The site on this PaaI family thioesterase, from a Planctomycetaceae bacterium, posed a mixed chemical problem. Aliphatic and aromatic side chains lay among charged groups and exposed backbone, across helices, strands and loops, so a binder had to cover nonpolar surface while compensating polar groups for the water they lost. No binding was measured for this account, and every structure and outcome in it is a computed prediction.

Target sequence: MLHRQVPLLDTLGIEPIEAHKGVARLRMTVDERHLRTLGMLHGGVTATLLDTALGYAVTSLAAEGFHAVTAQLNVNFTRPVSRGEVLEATGLVLHSGSQTAVASGEVRNADGKLIATATGTFLYLRLS

Starting minibinder, 66 residues: QASLMAGLLGYTTKQIIEQAKTDPEFRKQLREALEEFKKNGPASRAAAFFPPPRLERLYEGFKKIQ

Predicted structure:
């Protein structure tokens, strides 16, 4: 049976907007479930958003029947985020080989300010 | 909410059609997405995730099981 929904994306409210030709865009509105003790967006949530954006970008280039699995993710956090902010994540494939892919991505807020950047390495694995 | 088509990235057309044969709720959702594609073309939500030529193939396969 196909997986029609990714539970973590629903749990966090991550909305895939597009994913084709090695590019992906996702959106998320920050609310209380995303916050750390100081009322700021938890860095782990930002990393999940970036991992998802890069993964969708890579999967958009995968052969039918394959999906991307993260092998490496490096994230730089450049700006704190408060509750109520709307974030847009983008992913871009930089290189796609036969078994691996490299992608980059960024998260920006509604004012276009950079929240975080990432690079990642992914493996193409066959869907069962 | 994540779109149906976003969740289908990585699957083959054959796999998608086989699930539509056996899962009435999935078949209904797929029909709605494909009909929106036929009505709206490149502006459809499905076209944000799948190229139109692939959506045409999926639509043709879907019609054969109705």
């Amino acid at each position: 049976m196909l997986h029609r929904q990714v539970p973590l994306l629903d749990t966090l409210g991550i909305e895939p907007i597009e994913a084709h030709k090695g590019v992906a865009r996702l959106r998320m509105t920050v609310d209380e479930r995303h916050l750390r003790t100081l009322g700021m967006l938890h860095g782990g949530v930002t990393a999940t958003l970036l991992d998802t954006a890069l993964g969708y970008a890579v999967t958009s280039l995968a052969a039918e029947g394959f999906h991307a699995v993260t092998a490496q993710l490096n994230v730089n956090f450049t700006r704190p985020v408060s509750r109520g902010e709307v974030l847009e994540a983008t992913g871009l494939v930089l290189h796609s080989g036969s078994q691996t892919a490299v992608a980059s991505g960024e998260v920006r807020n509604a004012d276009g300010k950079l929240i975080a950047t990432a690079t990642g390495t992914f493996l193409y694995l066959r869907l069962s | 909410q994540a779109s149906l088509m976003a969740g289908l990235l990585g699957y083959t057309t054959k796999q998608i059609i086989e699930q539509a044969k056996t899962d009435p709720e999935f078949r209904k959702q797929l029909r709605e997405a494909l009909e929106e594609f036929k009505k709206n073309g490149p502006a459809s939500r499905a076209a944000a995730f799948f190229p139109p030529p692939r959506l045409e193939r999926l639509y043709e396969g879907f019609k054969k099981i109705q």

In the starting model, binder helix 1 lay against target P16. In the following loop, L9 touched target Y56, G10 formed backbone hydrogen bonds with target G65 and F66, and Y11 rested on target L2 and L127. Helix 4 placed F49 along the target strand from P16 to A19, while R54 and R57 in helix 5 formed salt bridges with target E64. Each candidate was made from the running best and compared with it. Residues belong to the binder unless marked as the target's.

The first candidate, I16M/R54K, was predicted to be neutral. In helix 2, M16 leaned on target L2, which isoleucine had only grazed. K54 kept the salt bridge to target E64, as expected of another cation, but lacked arginine's packing against it. The starting design remained the running best.

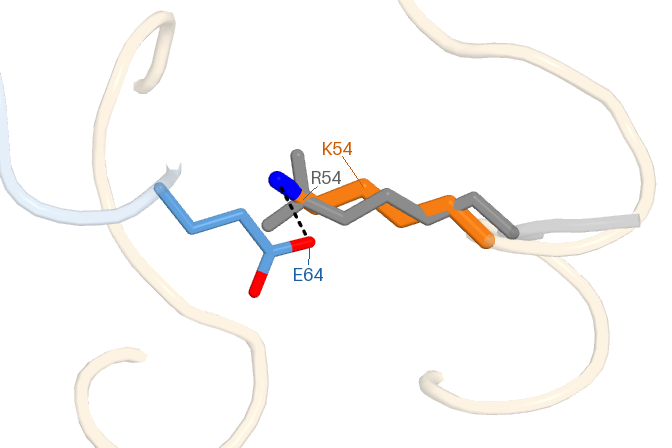
R54K beside target E64, with the old side chain in gray, the new one in orange and the target in blue. Throughout, dashed lines are the polar contacts of just the one model drawn; the text follows the consensus of the predictions, so the two can differ.

With A6L/L8I, computed binding stayed about level. The larger L6 in helix 1 reached target Y56 as well as P16, and binder L9 gained contact with target T59 and S60. Position 8 only brushed target L2 with either side chain. The added packing brought no evident advantage, and the pair was dropped.

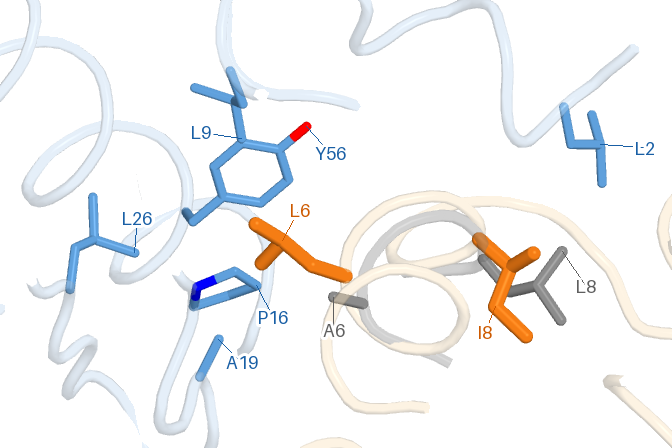
A6L and L8I with target L2, L9, P16 and Y56.

F26M/R54F came out even in the prediction and was not kept. M26 in helix 3 lay against target R4, as phenylalanine had. F54 still touched target E64 but could not form a salt bridge, which suggested that this charge pair was dispensable, perhaps because R57 could supply another.

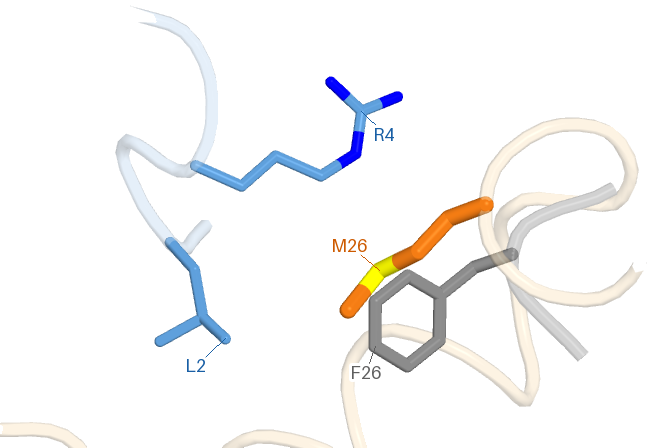
F26M near target L2 and R4.

The candidate S3R/L9M/A48N was predicted to bind more tightly and became the running best. Where serine had made no lasting contact, R3 in helix 1 formed a salt bridge with target D10. The long, flexible M9 touched target A19, T59 and S60 in addition to Y56. N48 preserved alanine's packing against target E18 and its backbone hydrogen bond with target A19. The charge pair and the broader packing were both plausible causes, but were not tested separately.

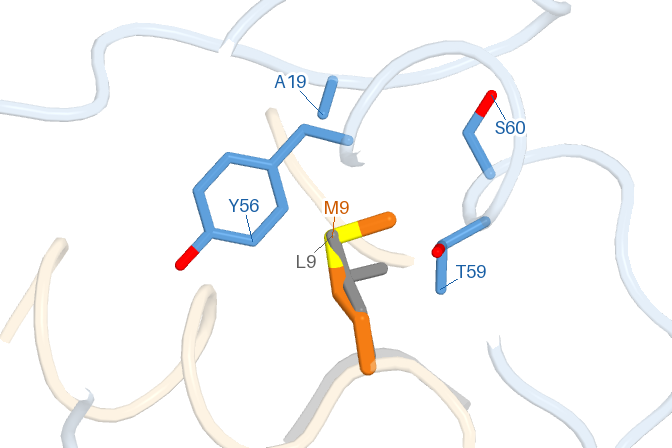
L9M among target A19, Y56, T59 and S60.

A2N/L4F/Q15F left computed binding essentially unchanged. N2 in helix 1 donated a hydrogen bond to the backbone of target P16, and R3 also came against that proline. F15 in helix 2 settled on target L2, which glutamine had scarcely reached, while F4 found no steady partner. The contacts did not explain the lack of a gain, and the running best stood.

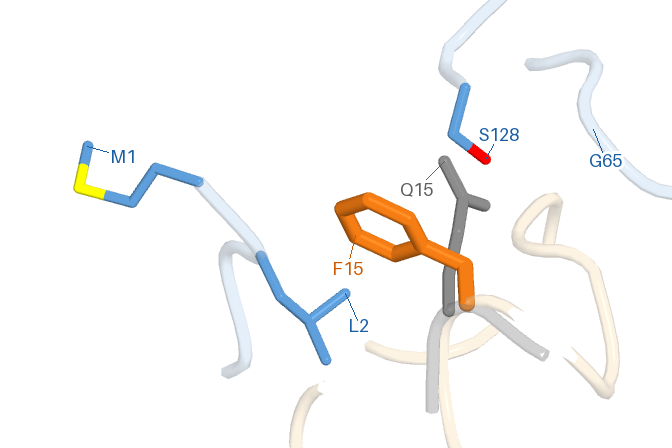
Q15F with target M1, L2, G65 and S128.

A2N/A6L came out ahead in the prediction and was carried forward. N2 replaced alanine's glancing contact with target P16 by packing and a hydrogen bond to its backbone. L6 touched target P16 and Y56, as A6 did in this background, but probably filled the space more completely. Elsewhere, R3 met target P16 and the A47 backbone bonded to target H20, while Y11 lost its hydrogen bond to the backbone of target H3. Both mutations had appeared in neutral candidates, so their value seemed to depend on context.

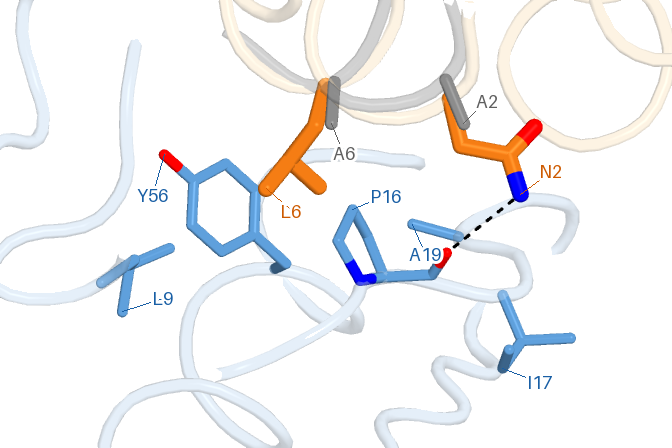
A6L and A2N near target P16, I17 and Y56.

On introducing R3Y/L4Q/A47T, computed binding went down sharply, and the candidate was discarded. The binder could not be placed reliably, leaving its new contacts unknown. R3 had paired with target D10 and bonded to the backbone of target I14, the A47 backbone had bonded to target H20, and L4 had lacked a steady partner. Loss of the positive charge was one possible cause, as was a poor fit of branched threonine in helix 4.

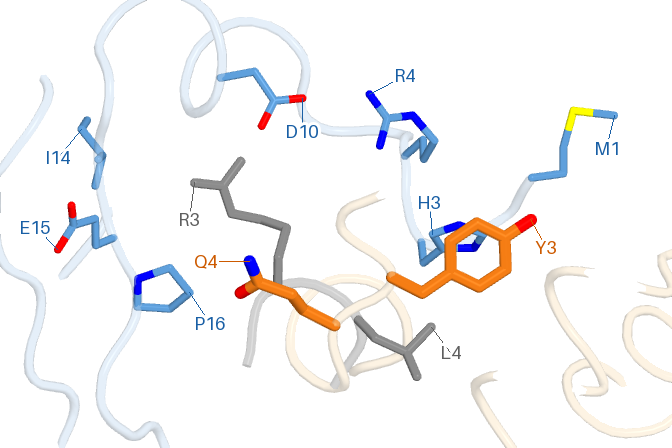
R3Y and L4Q, superimposed on the earlier design's pose, with target R4, D10, I14 and P16.

L4F/Q15F was predicted to be beneficial and was retained. F15 exchanged glutamine's marginal contacts for packing against target L2, a good nonpolar partner for an aromatic ring, and F26 joined it there. Position 4 still made no consistent contact. This design differed from the neutral A2N/L4F/Q15F candidate only in having L6, which supported a contribution from that leucine in this setting.

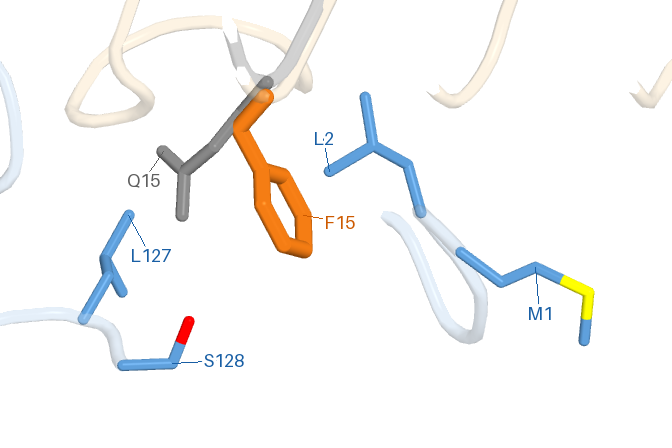
Q15F with target M1, L2, L127 and S128.

L8V/F15Y came out behind in the prediction and was set aside. Both original side chains had rested on target L2. Afterwards, the shorter V8 merely skimmed target Q5, and the more polar Y15 lay against target S128. Uncovering the target leucine probably outweighed a new hydrogen bond from the M9 backbone to target H67.

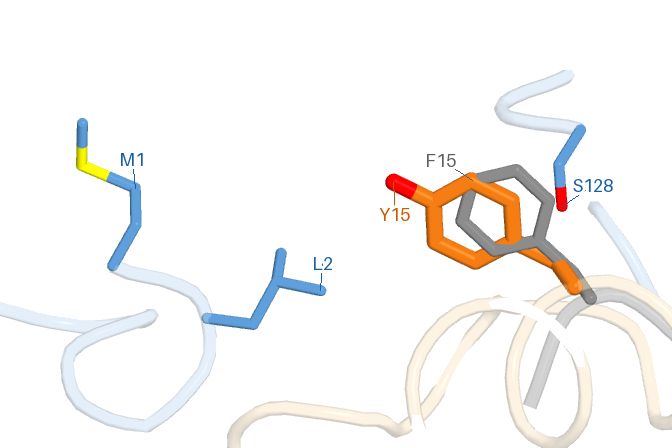
F15Y near target M1, L2 and S128.

With T12S/Q29R, computed binding went up, giving a new running best. T12 in the loop had leaned on target E64, whereas S12 bonded through its backbone to target S128, and neighboring T13 gained a hydrogen bond to target E64. Position 29 in helix 3 had no stable contact before or after. Removing threonine's methyl group may have let the loop settle, although an effect of R29 could not be excluded.

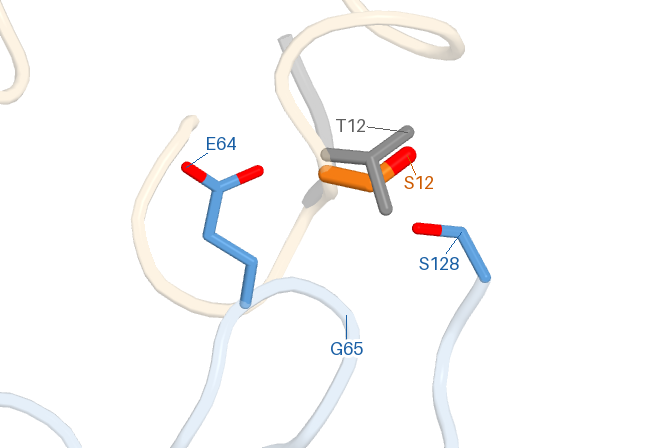
T12S with target E64, G65 and S128.

Q19M/A47Y was predicted to be strongly deleterious and was not adopted. No dependable bound arrangement emerged. Q19 in helix 2 had only grazed target M1 and R4, while A47 had lain close enough to target H20 for a backbone hydrogen bond. A bulky tyrosine might have obstructed that approach, but the two mutations could not be separated.

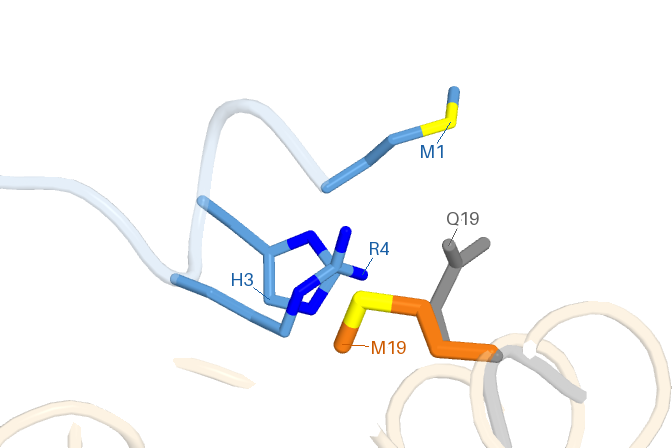
Q19M, superimposed on the earlier design's pose, with target M1, H3 and R4.

The R3Q/R57S candidate was predicted to bind much more weakly and was rejected. Q3 still touched target P16 but lost the salt bridge to target D10, and S57 gave up the bridge to target E64 without finding another partner. Charge pairing with these carboxylates therefore appeared to matter, though the share of each bridge was unresolved.

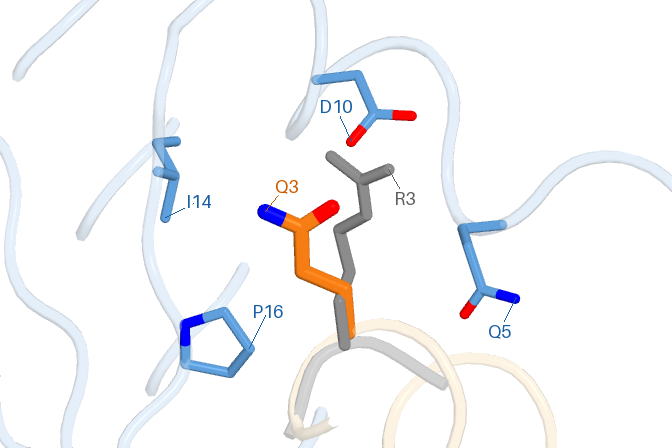
R3Q with target Q5, D10, I14 and P16.

For Q1S/F50L, computed binding went up, and both mutations were carried forward. Neither the N-terminal residue nor position 50, in the loop after helix 4, touched the target consistently before or after the change. The contacts offered no explanation.

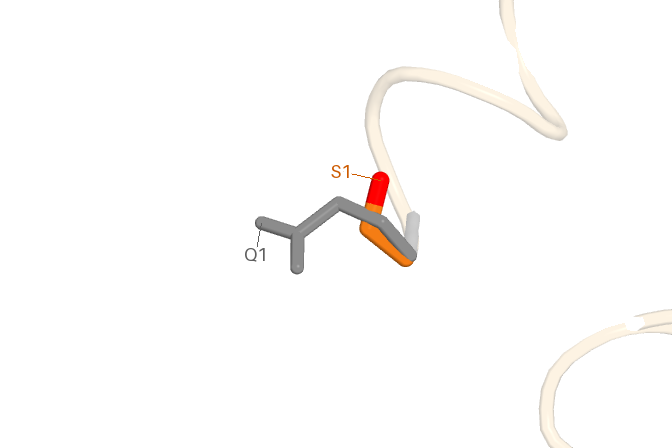
Q1S, with no target residue close enough to be drawn.

G7T/G10V came out far behind in the prediction, leaving the running best in place. V10 touched target H67 and L127 but lost glycine's backbone hydrogen bonds with target G65 and F66, and S12 lost a hydrogen bond to target S128. Position 7 in helix 1 shifted its faint contact from target L2 to target Q5. Glycine probably allowed a close approach or backbone conformation unavailable to valine, and extra packing by R3 and Y11 did not compensate.

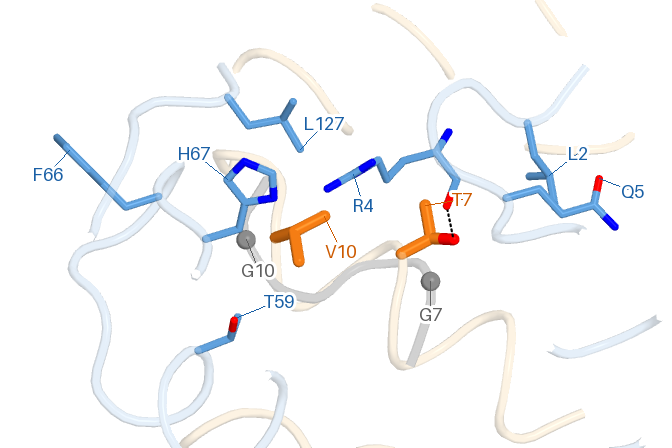
G10V and G7T with target L2, Q5, F66, H67 and L127.

F4H/F49M sent computed binding steeply down and was dropped. The model gave no trustworthy placement for this candidate. In the running best, F4 had come to rest on target H3, and F49 spanned target P16, I17, E18 and A19. Methionine may have been a poor substitute for a broad, flat ring on that strand, though the polar histidine at position 4 could also have contributed.

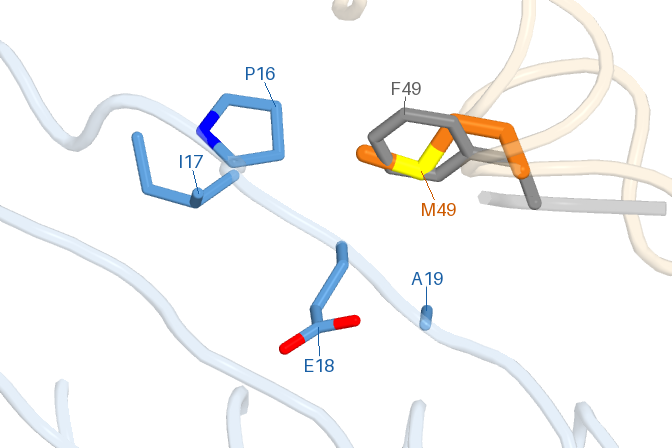
F49M beside target P16, I17, E18 and A19.

N2Q/F15G was predicted to bind far more weakly and was not kept. Q2 reproduced asparagine's contacts with target P16. G15, however, gave up the ring's packing against target L2 and S128, and S12 lost its hydrogen bonds to target S128. Although Q19 gained a bond to the backbone of target L2, the gap left at position 15 was the likelier source of the decline.

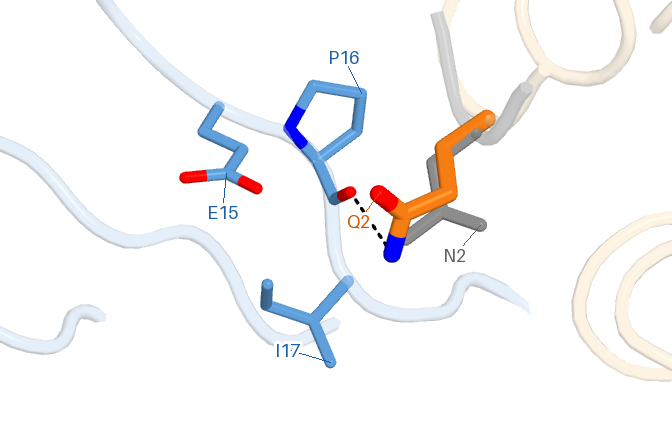
N2Q with target E15, P16 and I17.

For Y11L/I16F, the predicted effect was strongly deleterious, and the running best stood. Y11 had lain against target L2, Q5 and L127, whereas L11 only brushed target R4, E64 and G65. F16 lost isoleucine's slight contact with target L2. S12 and F15 both lost contacts with target S128, although R3 gained a bond to the backbone of target I14. The tyrosine ring may have helped organize the region where the target's two ends met.

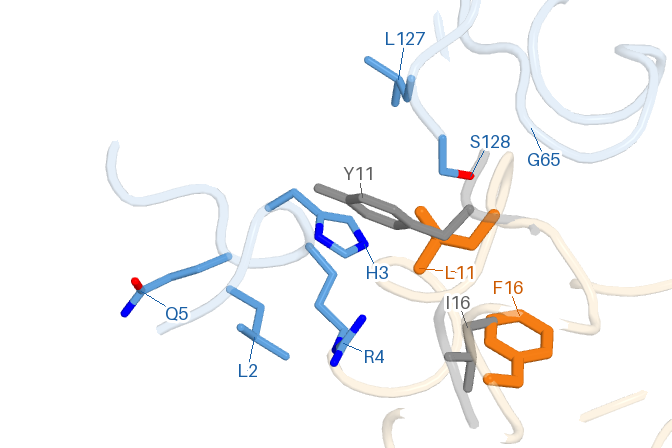
Y11L and I16F with target L2, R4, Q5, L127 and S128.

With M9Y/G10V, computed binding went down markedly, and the pair was discarded. The binder's position was too uncertain to assign contacts. Tyrosine might have been too bulky for methionine's place among target A19, Y56, T59 and S60. G10V had now appeared in both this large loss and an earlier one, consistent with a need for glycine beside target G65 and F66, though it was never tested alone.

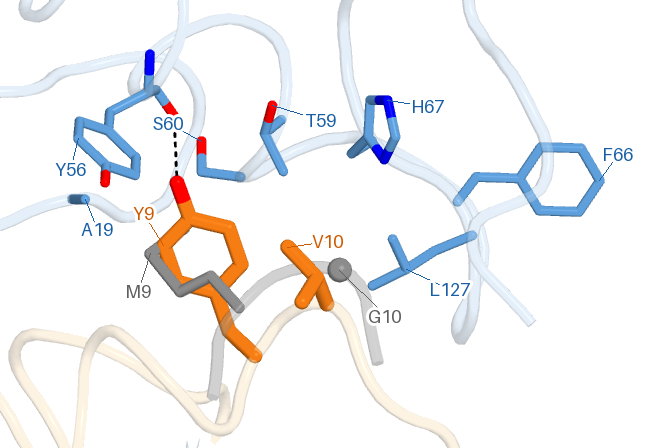
M9Y and G10V with target A19, Y56, T59, S60 and F66.

Y11F/F15I came out behind in the prediction and was not retained. F11 kept contact with target L2 and Q5 but not L127. I15 touched target L2 and S128 as phenylalanine had, yet S12 lost its hydrogen bonds to target S128 and its packing against target E64. The decline was milder than in the candidates containing Y11L or F15G, perhaps because more nonpolar coverage survived.

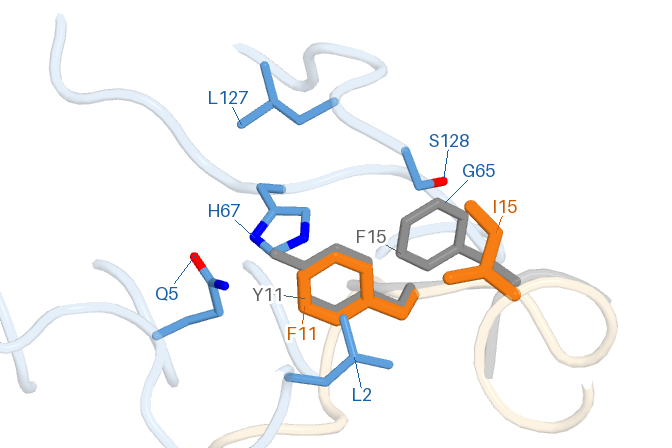
Y11F and F15I with target L2, Q5, L127 and S128.

The best design overall was the one reached with Q1S/F50L. It carried Q1S/A2N/S3R/L4F/A6L/L9M/T12S/Q15F/Q29R/A48N/F50L, had a confidently modelled interface and came out far ahead of the starting design in the prediction.

Final sequence: SNRFMLGLMGYSTKFIIEQAKTDPEFRKRLREALEEFKKNGPASRAANFLPPPRLERLYEGFKKIQ

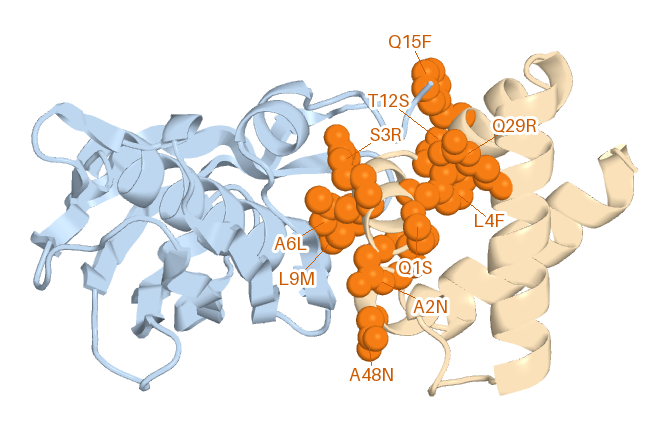
The whole final complex, with the target in pale blue, the binder in pale orange and side chains that differ from the start as orange spheres.

Taken together, the predictions favored an interface carried by helix 1, the following loop and the start of helix 2, with helix 4 covering the target strand. Because mutations came in groups, the preferences at single positions remained inferences. The favored nonpolar contacts were leucine at 6 against target P16 and Y56, flexible methionine at 9 beside target Y56, phenylalanine at 49 along the strand, and L8, Y11 and F15 around target L2. The favored polar contacts were an amide at 2 for the backbone of target P16, serine at 12 for target S128, and arginines at 3 and 57 for target D10 and E64, respectively, while position 54 tolerated losing its charge. Glycine at 10 and alanine at 47 suited the places where the binder's backbone bonded to the target. The predictions disfavored candidates that added bulk at those close approaches, removed the charges at 3 and 57, uncovered target L2, or replaced the aromatic residues at 11, 15 and 49, even with similar nonpolar side chains.